Minibinder variants against small ribosomal subunit protein bS6 from Actinomycetota

Target sequence: MRNYECMVILEPALETDALDALIAKFSDVALKNGGKIENVNKWGKRRLAHQIGQNTDGYYAVFDLLGENQTISELDRILKITDGVIRHMIIRQGK

Starting binder sequence: SEEELAAAKKVAVKEAEEVIAKAAKVAEKGPPTEEEKKKFRRQLMAPLLRLYADGLMSIEELEDLGNELIKILYPGDPGKDFEIIGHN

Folding the sequences together gives this model.
Amino acid sequence: MRNYECMVILEPALETDALDALIAKFSDVALKNGGKIENVNKWGKRRLAHQIGQNTDGYYAVFDLLGENQTISELDRILKITDGVIRHMIIRQGK
Amino acid sequence: SEEELAAAKKVAVKEAEEVIAKAAKVAEKGPPTEEEKKKFRRQLMAPLLRLYADGLMSIEELEDLGNELIKILYPGDPGKDFEIIGHN
């Protein structure tokens, strides 16, 4: 297993329940694909330095996770196709 | 604007420098554990991730700056770079 950081920016207009549902969805994707969630850091609503589309704010969450290549490949795929995800980035940490 | 970009980068670099200083203070007490290194690498990356997320950095700029700062954080740790493996 390797250490990863997965940052996700969600649409700020989403209700708290919808935000939590998306976070749970992404956590489940990691778990179903051989990963483990070490922490979910809810940074909350933050102003974007540049507007992304029509959004001037974003809801930031960072997943600290352990995973395999399949864990991250499936998570990346799901994040790219999930409504409400404005942006994401997955970083593999050094060994 | 270019001025906003430069100001945001300067703030992010300052935040990263504060993490480096904190890590150096911890290292004065002895070699950092692998868990401490993991913690400080995560803290170092947070301001850079925000720049990328805000559209202020390209992937290449983030990789270059992040790896440069990690080498400053823990010099002499060859192969301890980070790598971006997915994004949108």
């Amino acid at each position: 297993m390797r250490n990863y950081e997965c940052m996700v920016i969600l649409e700020p207009a989403l209700e708290t329940d919808a935000l939590d549902a998306l976070i749970a969805k992404f956590s489940d994707v990691a778990l179903k694909n051989g990963g483990k969630i070490e922490n979910v850091n809810k940074w909350g609503k933050r102003r974007l330095a540049h507007q992304i589309g029509q959004n001037t704010d974003g809801y930031y969450a960072v997943f600290d996770l352990l995973g395999e290549n399949q864990t991250i490949s499936e998570l990346d795929r799901i994040l790219k196709i999930t409504d409400g995800v404005i942006r994401h980035m997955i970083i593999r940490q050094g060994k | 604007s270019e001025e906003e970009l430069a100001a945001a980068k300067k703030v992010a670099v300052k935040e990263a420098e504060e993490v480096i200083a904190k890590a150096a203070k911890v290292a004065e007490k002895g070699p950092p554990t692998e868990e401490e290194k993991k913690k400080f690498r995560r803290q170092l990356m947070a301001p850079l991730l925000r720049l990328y997320a805000d559209g202020l950095m390209s992937i290449e700029e983030l990789e270059d700056l992040g790896n440069e700062l990690i080498k400053i954080l823990y010099p002499g740790d060859p192969g301890k770079d980070f790598e971006i493996i997915g994004h949108n």

All structures and changes in binding described here are predictions, not measurements.

1. Changing the binder's I to V at position 85 is expected to help. Both side chains sit against target Y4, I72, I90 and R92, and the strand keeps its backbone hydrogen bond to I90. Binder G79 gains a backbone bond to target K95, but the local contacts do not explain the preference for valine. This variant becomes the reference, the best design so far, on which further substitutions are made and judged.

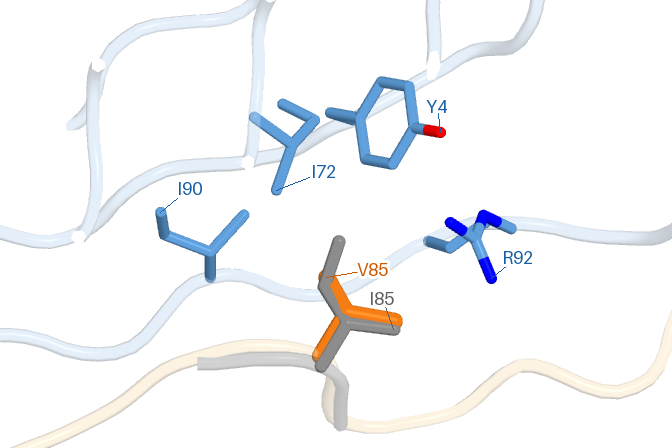
I to V at position 85, with the old side chain gray, the new one orange, and target Y4, I72, I90 and R92 blue. Only one of the repeated predictions is pictured each time, with dashes for its possible hydrogen bonds; the description keeps to bonds found in a majority of the models.

2. K to H at position 80 leaves the score about level, so the reference stands. This loop lysine only grazes target G94, and histidine finds no lasting partner, suggesting that neither contributes much.

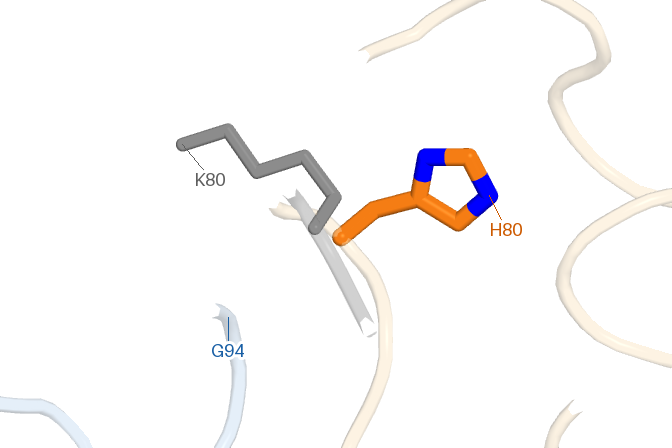
K to H at position 80, with target G94.

3. L to V at position 49 is inferior by the score and is dropped. Leucine reaches from the second helix to target M89 and I91, while the valine variant cannot be placed reliably on the target. A shorter, beta-branched side chain may reach this hydrophobic surface poorly and suit the helix less.

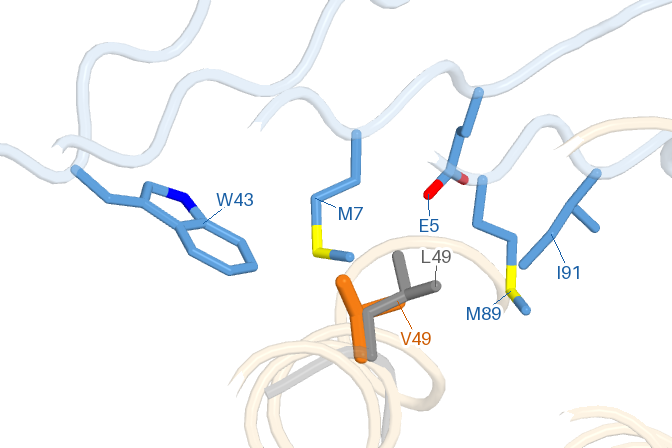
L to V at position 49, overlaid on the earlier pose, with target E5, M7, W43, M89 and I91.

4. Together, I to F at position 59 and I to W at position 84 are expected to hurt badly. Both isoleucines, in the third helix and the strand respectively, touch target M89. Large rings may crowd that area, but the variant's placement is uncertain and the two effects cannot be separated. Neither substitution is kept.

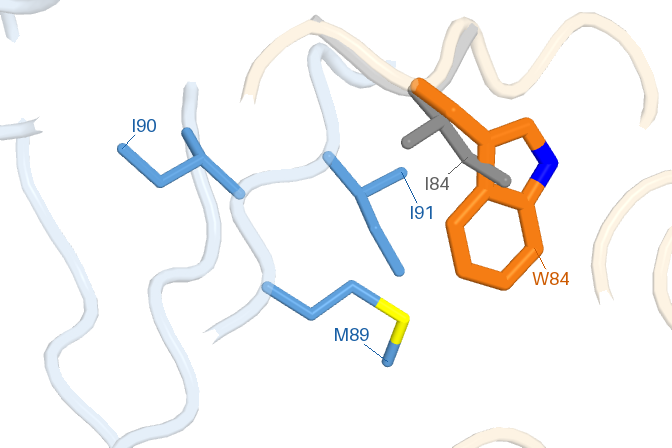
I to W at position 84, with target M89, I90 and I91.

5. N to D at position 88 makes little predicted difference, and asparagine stays. The binder's terminal residue keeps its backbone pairing with target H88 but loses its other hydrogen bonds there and its packing against R87 and H88. Those extra contacts appear dispensable.

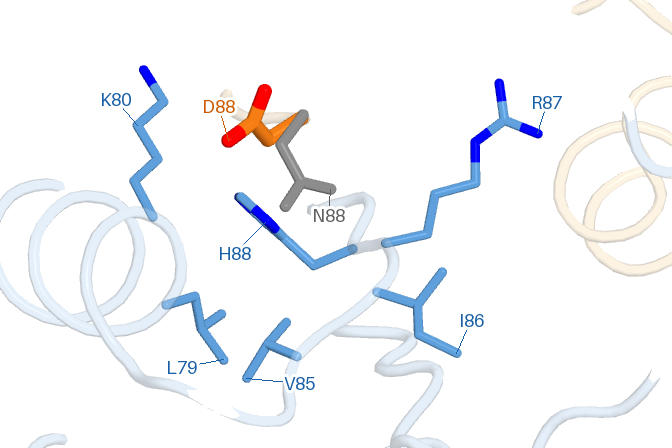
N to D at position 88, with target residues including K80, R87 and H88.

6. With R to H at position 42, the variant is far superior by the score and becomes the reference. Arginine, on the second helix, forms salt bridges with target E5, E38 and D64. Histidine instead hydrogen-bonds to E5 and D64 and rests against E5 and V62. The binder shifts, its K38 trading target E38 for D64 and its R41 pairing with target E5, while its L49 and Y52 give up some contact. The compact ring plausibly lets the helix settle better against this acidic patch.

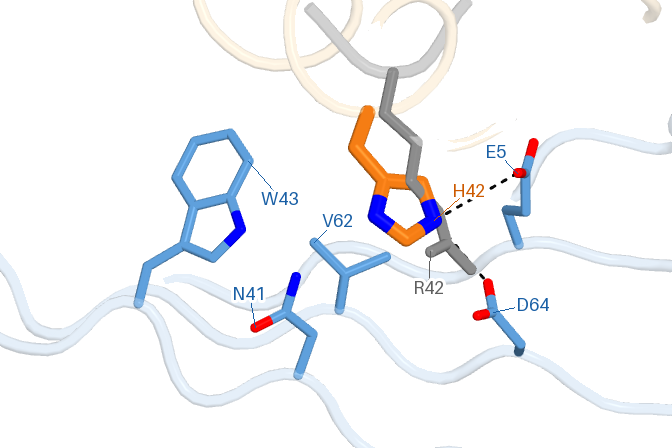
R to H at position 42, with the old binder overlaid on the new pose beside target E5, N41, W43, V62 and D64.

7. Combining H to R at position 42 with G to D at position 79 is expected to hurt, and the reference holds. Arginine forms salt bridges with target E5 and D64, but binder R41 and M45 lose their packing against target E5 and C6 respectively. Loop position 79 keeps its backbone bond to target K95. Variant 6 points toward arginine as a cause, though aspartate may contribute.

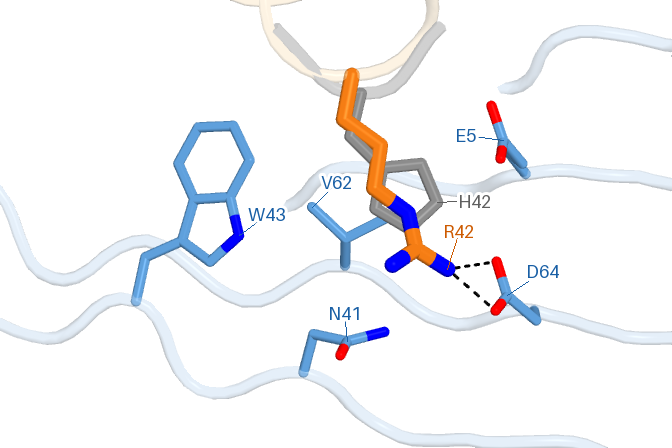
H to R at position 42, with target E5, N41, W43, V62 and D64.

8. The pair R to Q at position 50 and D to R at position 81 is superior by the score, and both carry forward. On the second helix, arginine only brushes target Y60, whereas glutamine lies against L48 and A49 and hydrogen-bonds to Y60 and the A49 backbone. Loop position 81 retains its backbone bond to target Q93, loses packing against G94 and K95, and brings a positive charge near R92. Glutamine's contacts look more favorable, but its effect is not isolated.

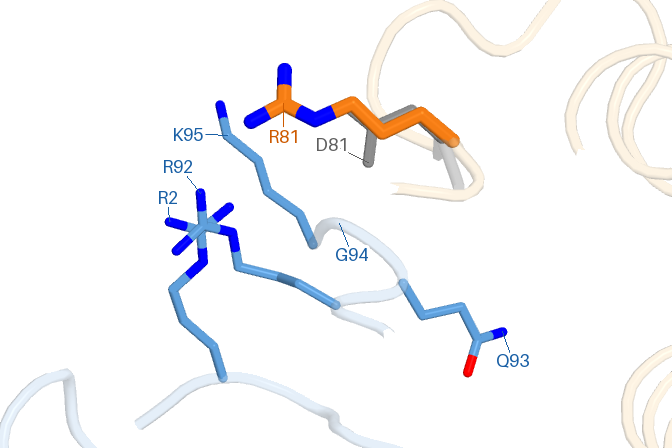
D to R at position 81, with target R2, R92, Q93, G94 and K95.

9. Y to I at position 74 with I to V at position 84 gives an inferior score, so neither is adopted. Loop position 74 loses a marginal contact with target Q93, and the shortened strand residue reaches M89 but no longer I91. Binder H42 also loses its hydrogen bond to target E5. Thinner packing may matter, although either substitution could be responsible.

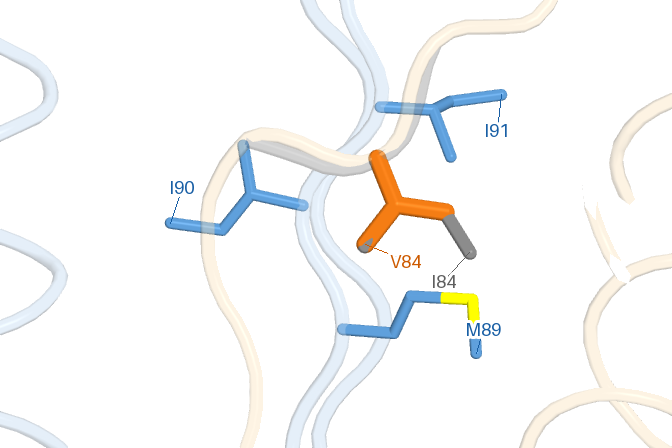
I to V at position 84, with target M89, I90 and I91.

10. N to Q at position 88 is expected to be neutral and is not kept. Both residues touch target K80 and pair with the H88 backbone. The longer amide adds packing against target R87 and H88 and hydrogen bonds to H88 and the L79 backbone. At a chain end, such bonds may do little more than replace those made with water.

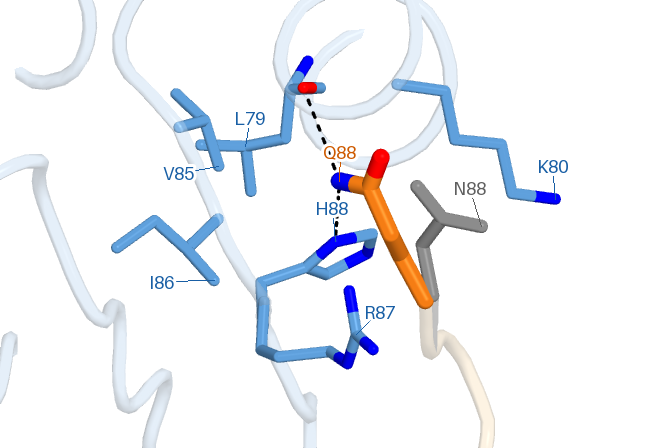
N to Q at position 88, with target residues including L79, K80, R87 and H88.

11. L to M at position 49 scores about the same, leaving leucine in place. Either side chain nestles among target M7, I9, R87, H88 and M89. Unlike valine, methionine presumably has enough reach to fill this largely hydrophobic site.

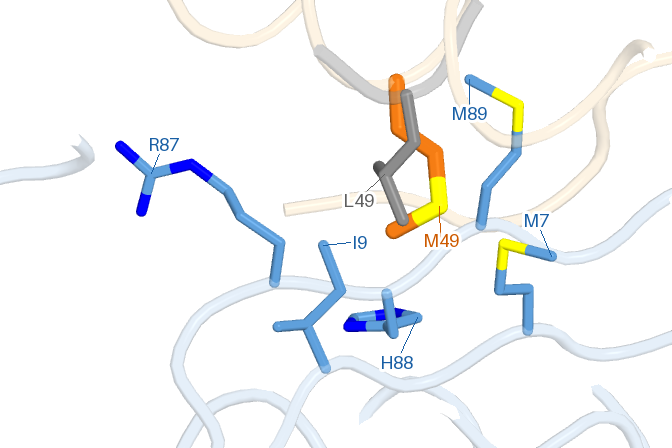
L to M at position 49, with target M7, I9, R87, H88 and M89.

12. No clear change is predicted for Q to E at position 50, and glutamine remains. Glutamate preserves the hydrogen bonds to target Y60 and the A49 backbone, though it loses contact with L48. Its similar shape and ability to accept hydrogen bonds may explain why the charge is tolerated.

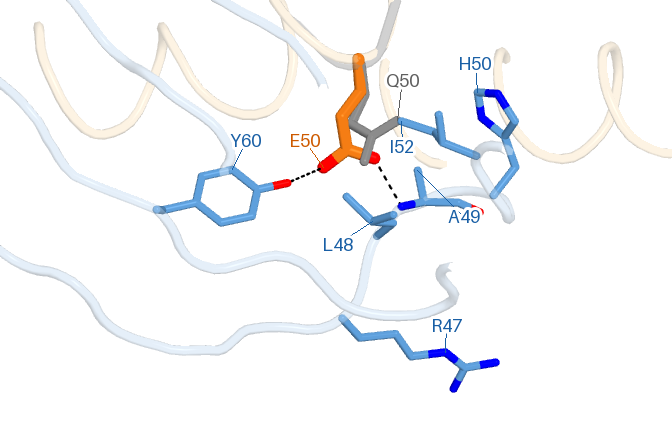
Q to E at position 50, with target residues including L48, A49 and Y60.

13. Y to S at position 52 plus D to L at position 54 is expected to help, and both enter the reference. Near the end of the second helix, serine gives up most of tyrosine's contact with target M89, while leucine replaces aspartate against target H50. A nonpolar side chain may suit the face of that ring, but the gain belongs to the pair.

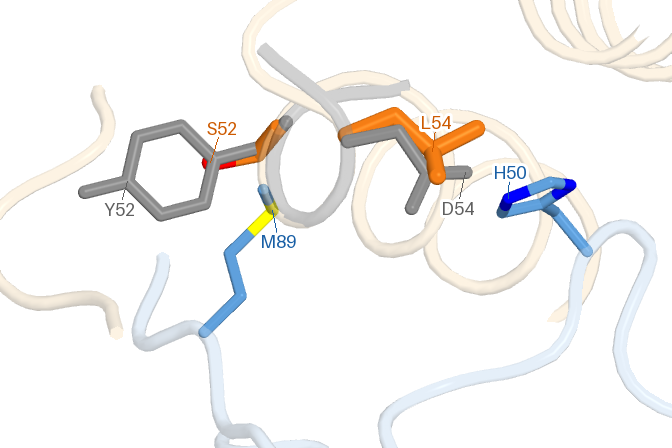
D to L at position 54 and Y to S at position 52, with target H50 and M89.

14. The variant with L to M at position 49 and H to K at position 87 roughly ties the reference and is set aside. Methionine again touches the same target residues as leucine. Strand position 87 bonds to target D76 through its backbone, which lysine supplies just as histidine does.

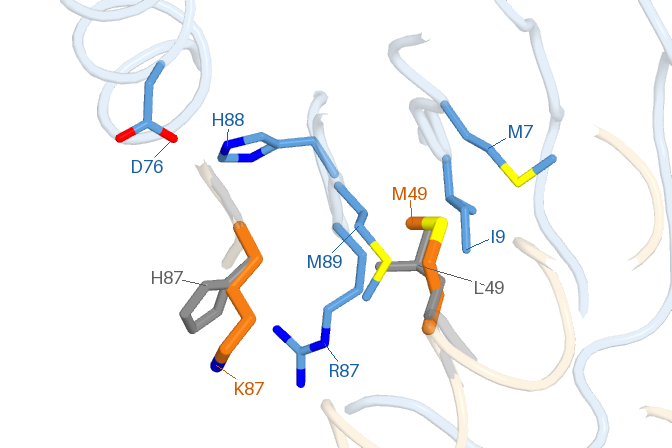
L to M at position 49 and H to K at position 87, with target M7, I9, D76, R87, H88 and M89.

15. E to Y at position 83 is expected neither to help nor to hurt, so glutamate stays. The strand keeps its backbone bond to target R92 while exchanging a salt bridge with that residue for packing against R92 and G94. The new surface contact may offset the lost charge pairing.

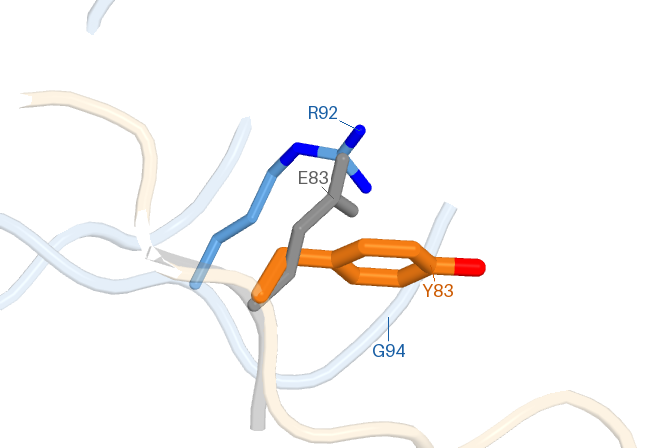
E to Y at position 83, with target R92 and G94.

16. By the score, Q to M at position 50 is superior, making this variant the reference. Methionine gives up glutamine's hydrogen bond to target Y60 and its contact with A49, keeps L48 and reaches I52. A flexible hydrophobic chain seems to suit these aliphatic residues better than a polar one.

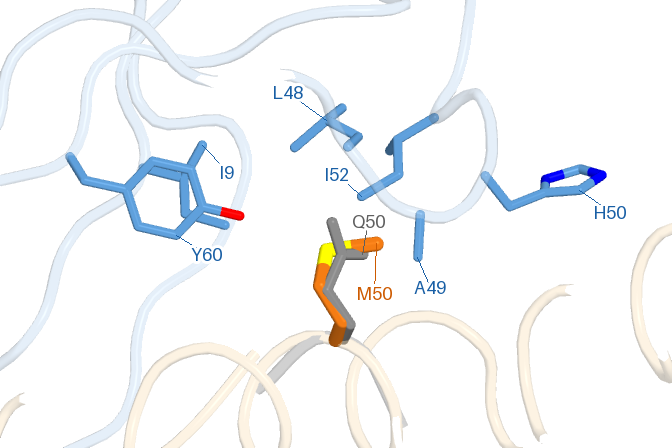
Q to M at position 50, with target residues including L48, A49, I52 and Y60.

17. M to E at position 50 together with V to I at position 85 is far inferior by the score and is discarded. Glutamate exchanges target L48 and I52 for contact with A49 and a hydrogen bond to Y60. Isoleucine adds contact with target I72, while neighboring binder I84 loses target I91. Variants 1, 12 and 16 suggest that both substitutions cost something, in unknown shares.

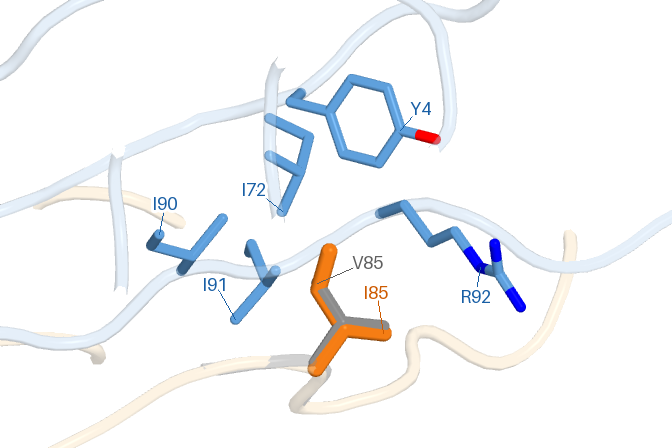
V to I at position 85, with target Y4, I72, I90, I91 and R92.

18. E to G at position 4 has no appreciable effect on the score, and the reference is unchanged. With either residue, this first-helix position scarcely reaches target H50, so it probably has little influence on the interface.

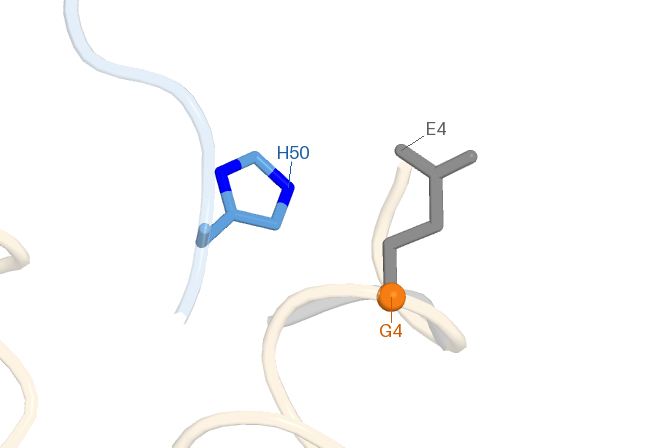
E to G at position 4, with target H50.

The best design overall is variant 16, which is far superior to the start by the score and has a confidently predicted interface. It carries H42, M50, S52, L54, R81 and V85.

Its sequence: SEEELAAAKKVAVKEAEEVIAKAAKVAEKGPPTEEEKKKFRHQLMAPLLMLSALGLMSIEELEDLGNELIKILYPGDPGKRFEIVGHN

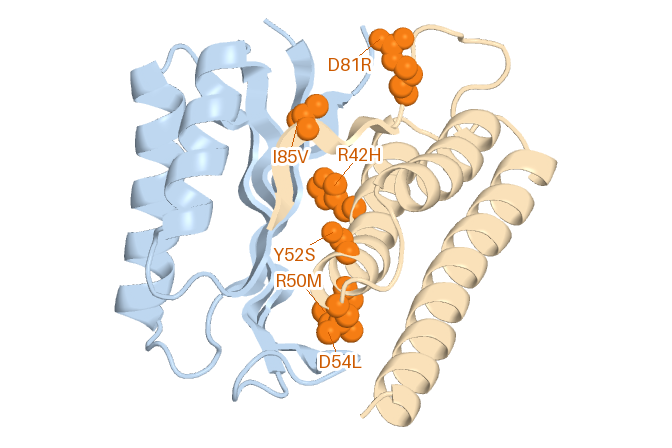
The whole final complex, with the target pale blue, the binder pale orange and side chains that differ from the start as orange spheres.

The predictions favor a binder that pairs a strand with the target's sheet and lays a helix across its face. Binder positions 83, 85, 86 and 88 make backbone bonds to target R92, I90 and H88. Along that strand, the favored residues are isoleucine at 84, against target M89 and I91, and valine at 85, while 83, 87 and 88 tolerate the alternatives tried.

On the helix, the predictions favor histidine at 42, with binder K38 and R41 supplying positive charge toward target D64 and E5. They favor leucine or methionine at 49, against target M7, I9 and M89, and methionine at 50, against target L48 and I52. Binder S52 and L54 are supported only as a pair, and R81 is never tested alone.

The predictions argue against arginine at 42, valine at 49, polar replacements for methionine at 50 and isoleucine at 85. Enlarging or shrinking position 84 also looks risky, although each such variant carries a second substitution. Extra hydrogen bonds or salt bridges alone do not reliably improve predicted binding.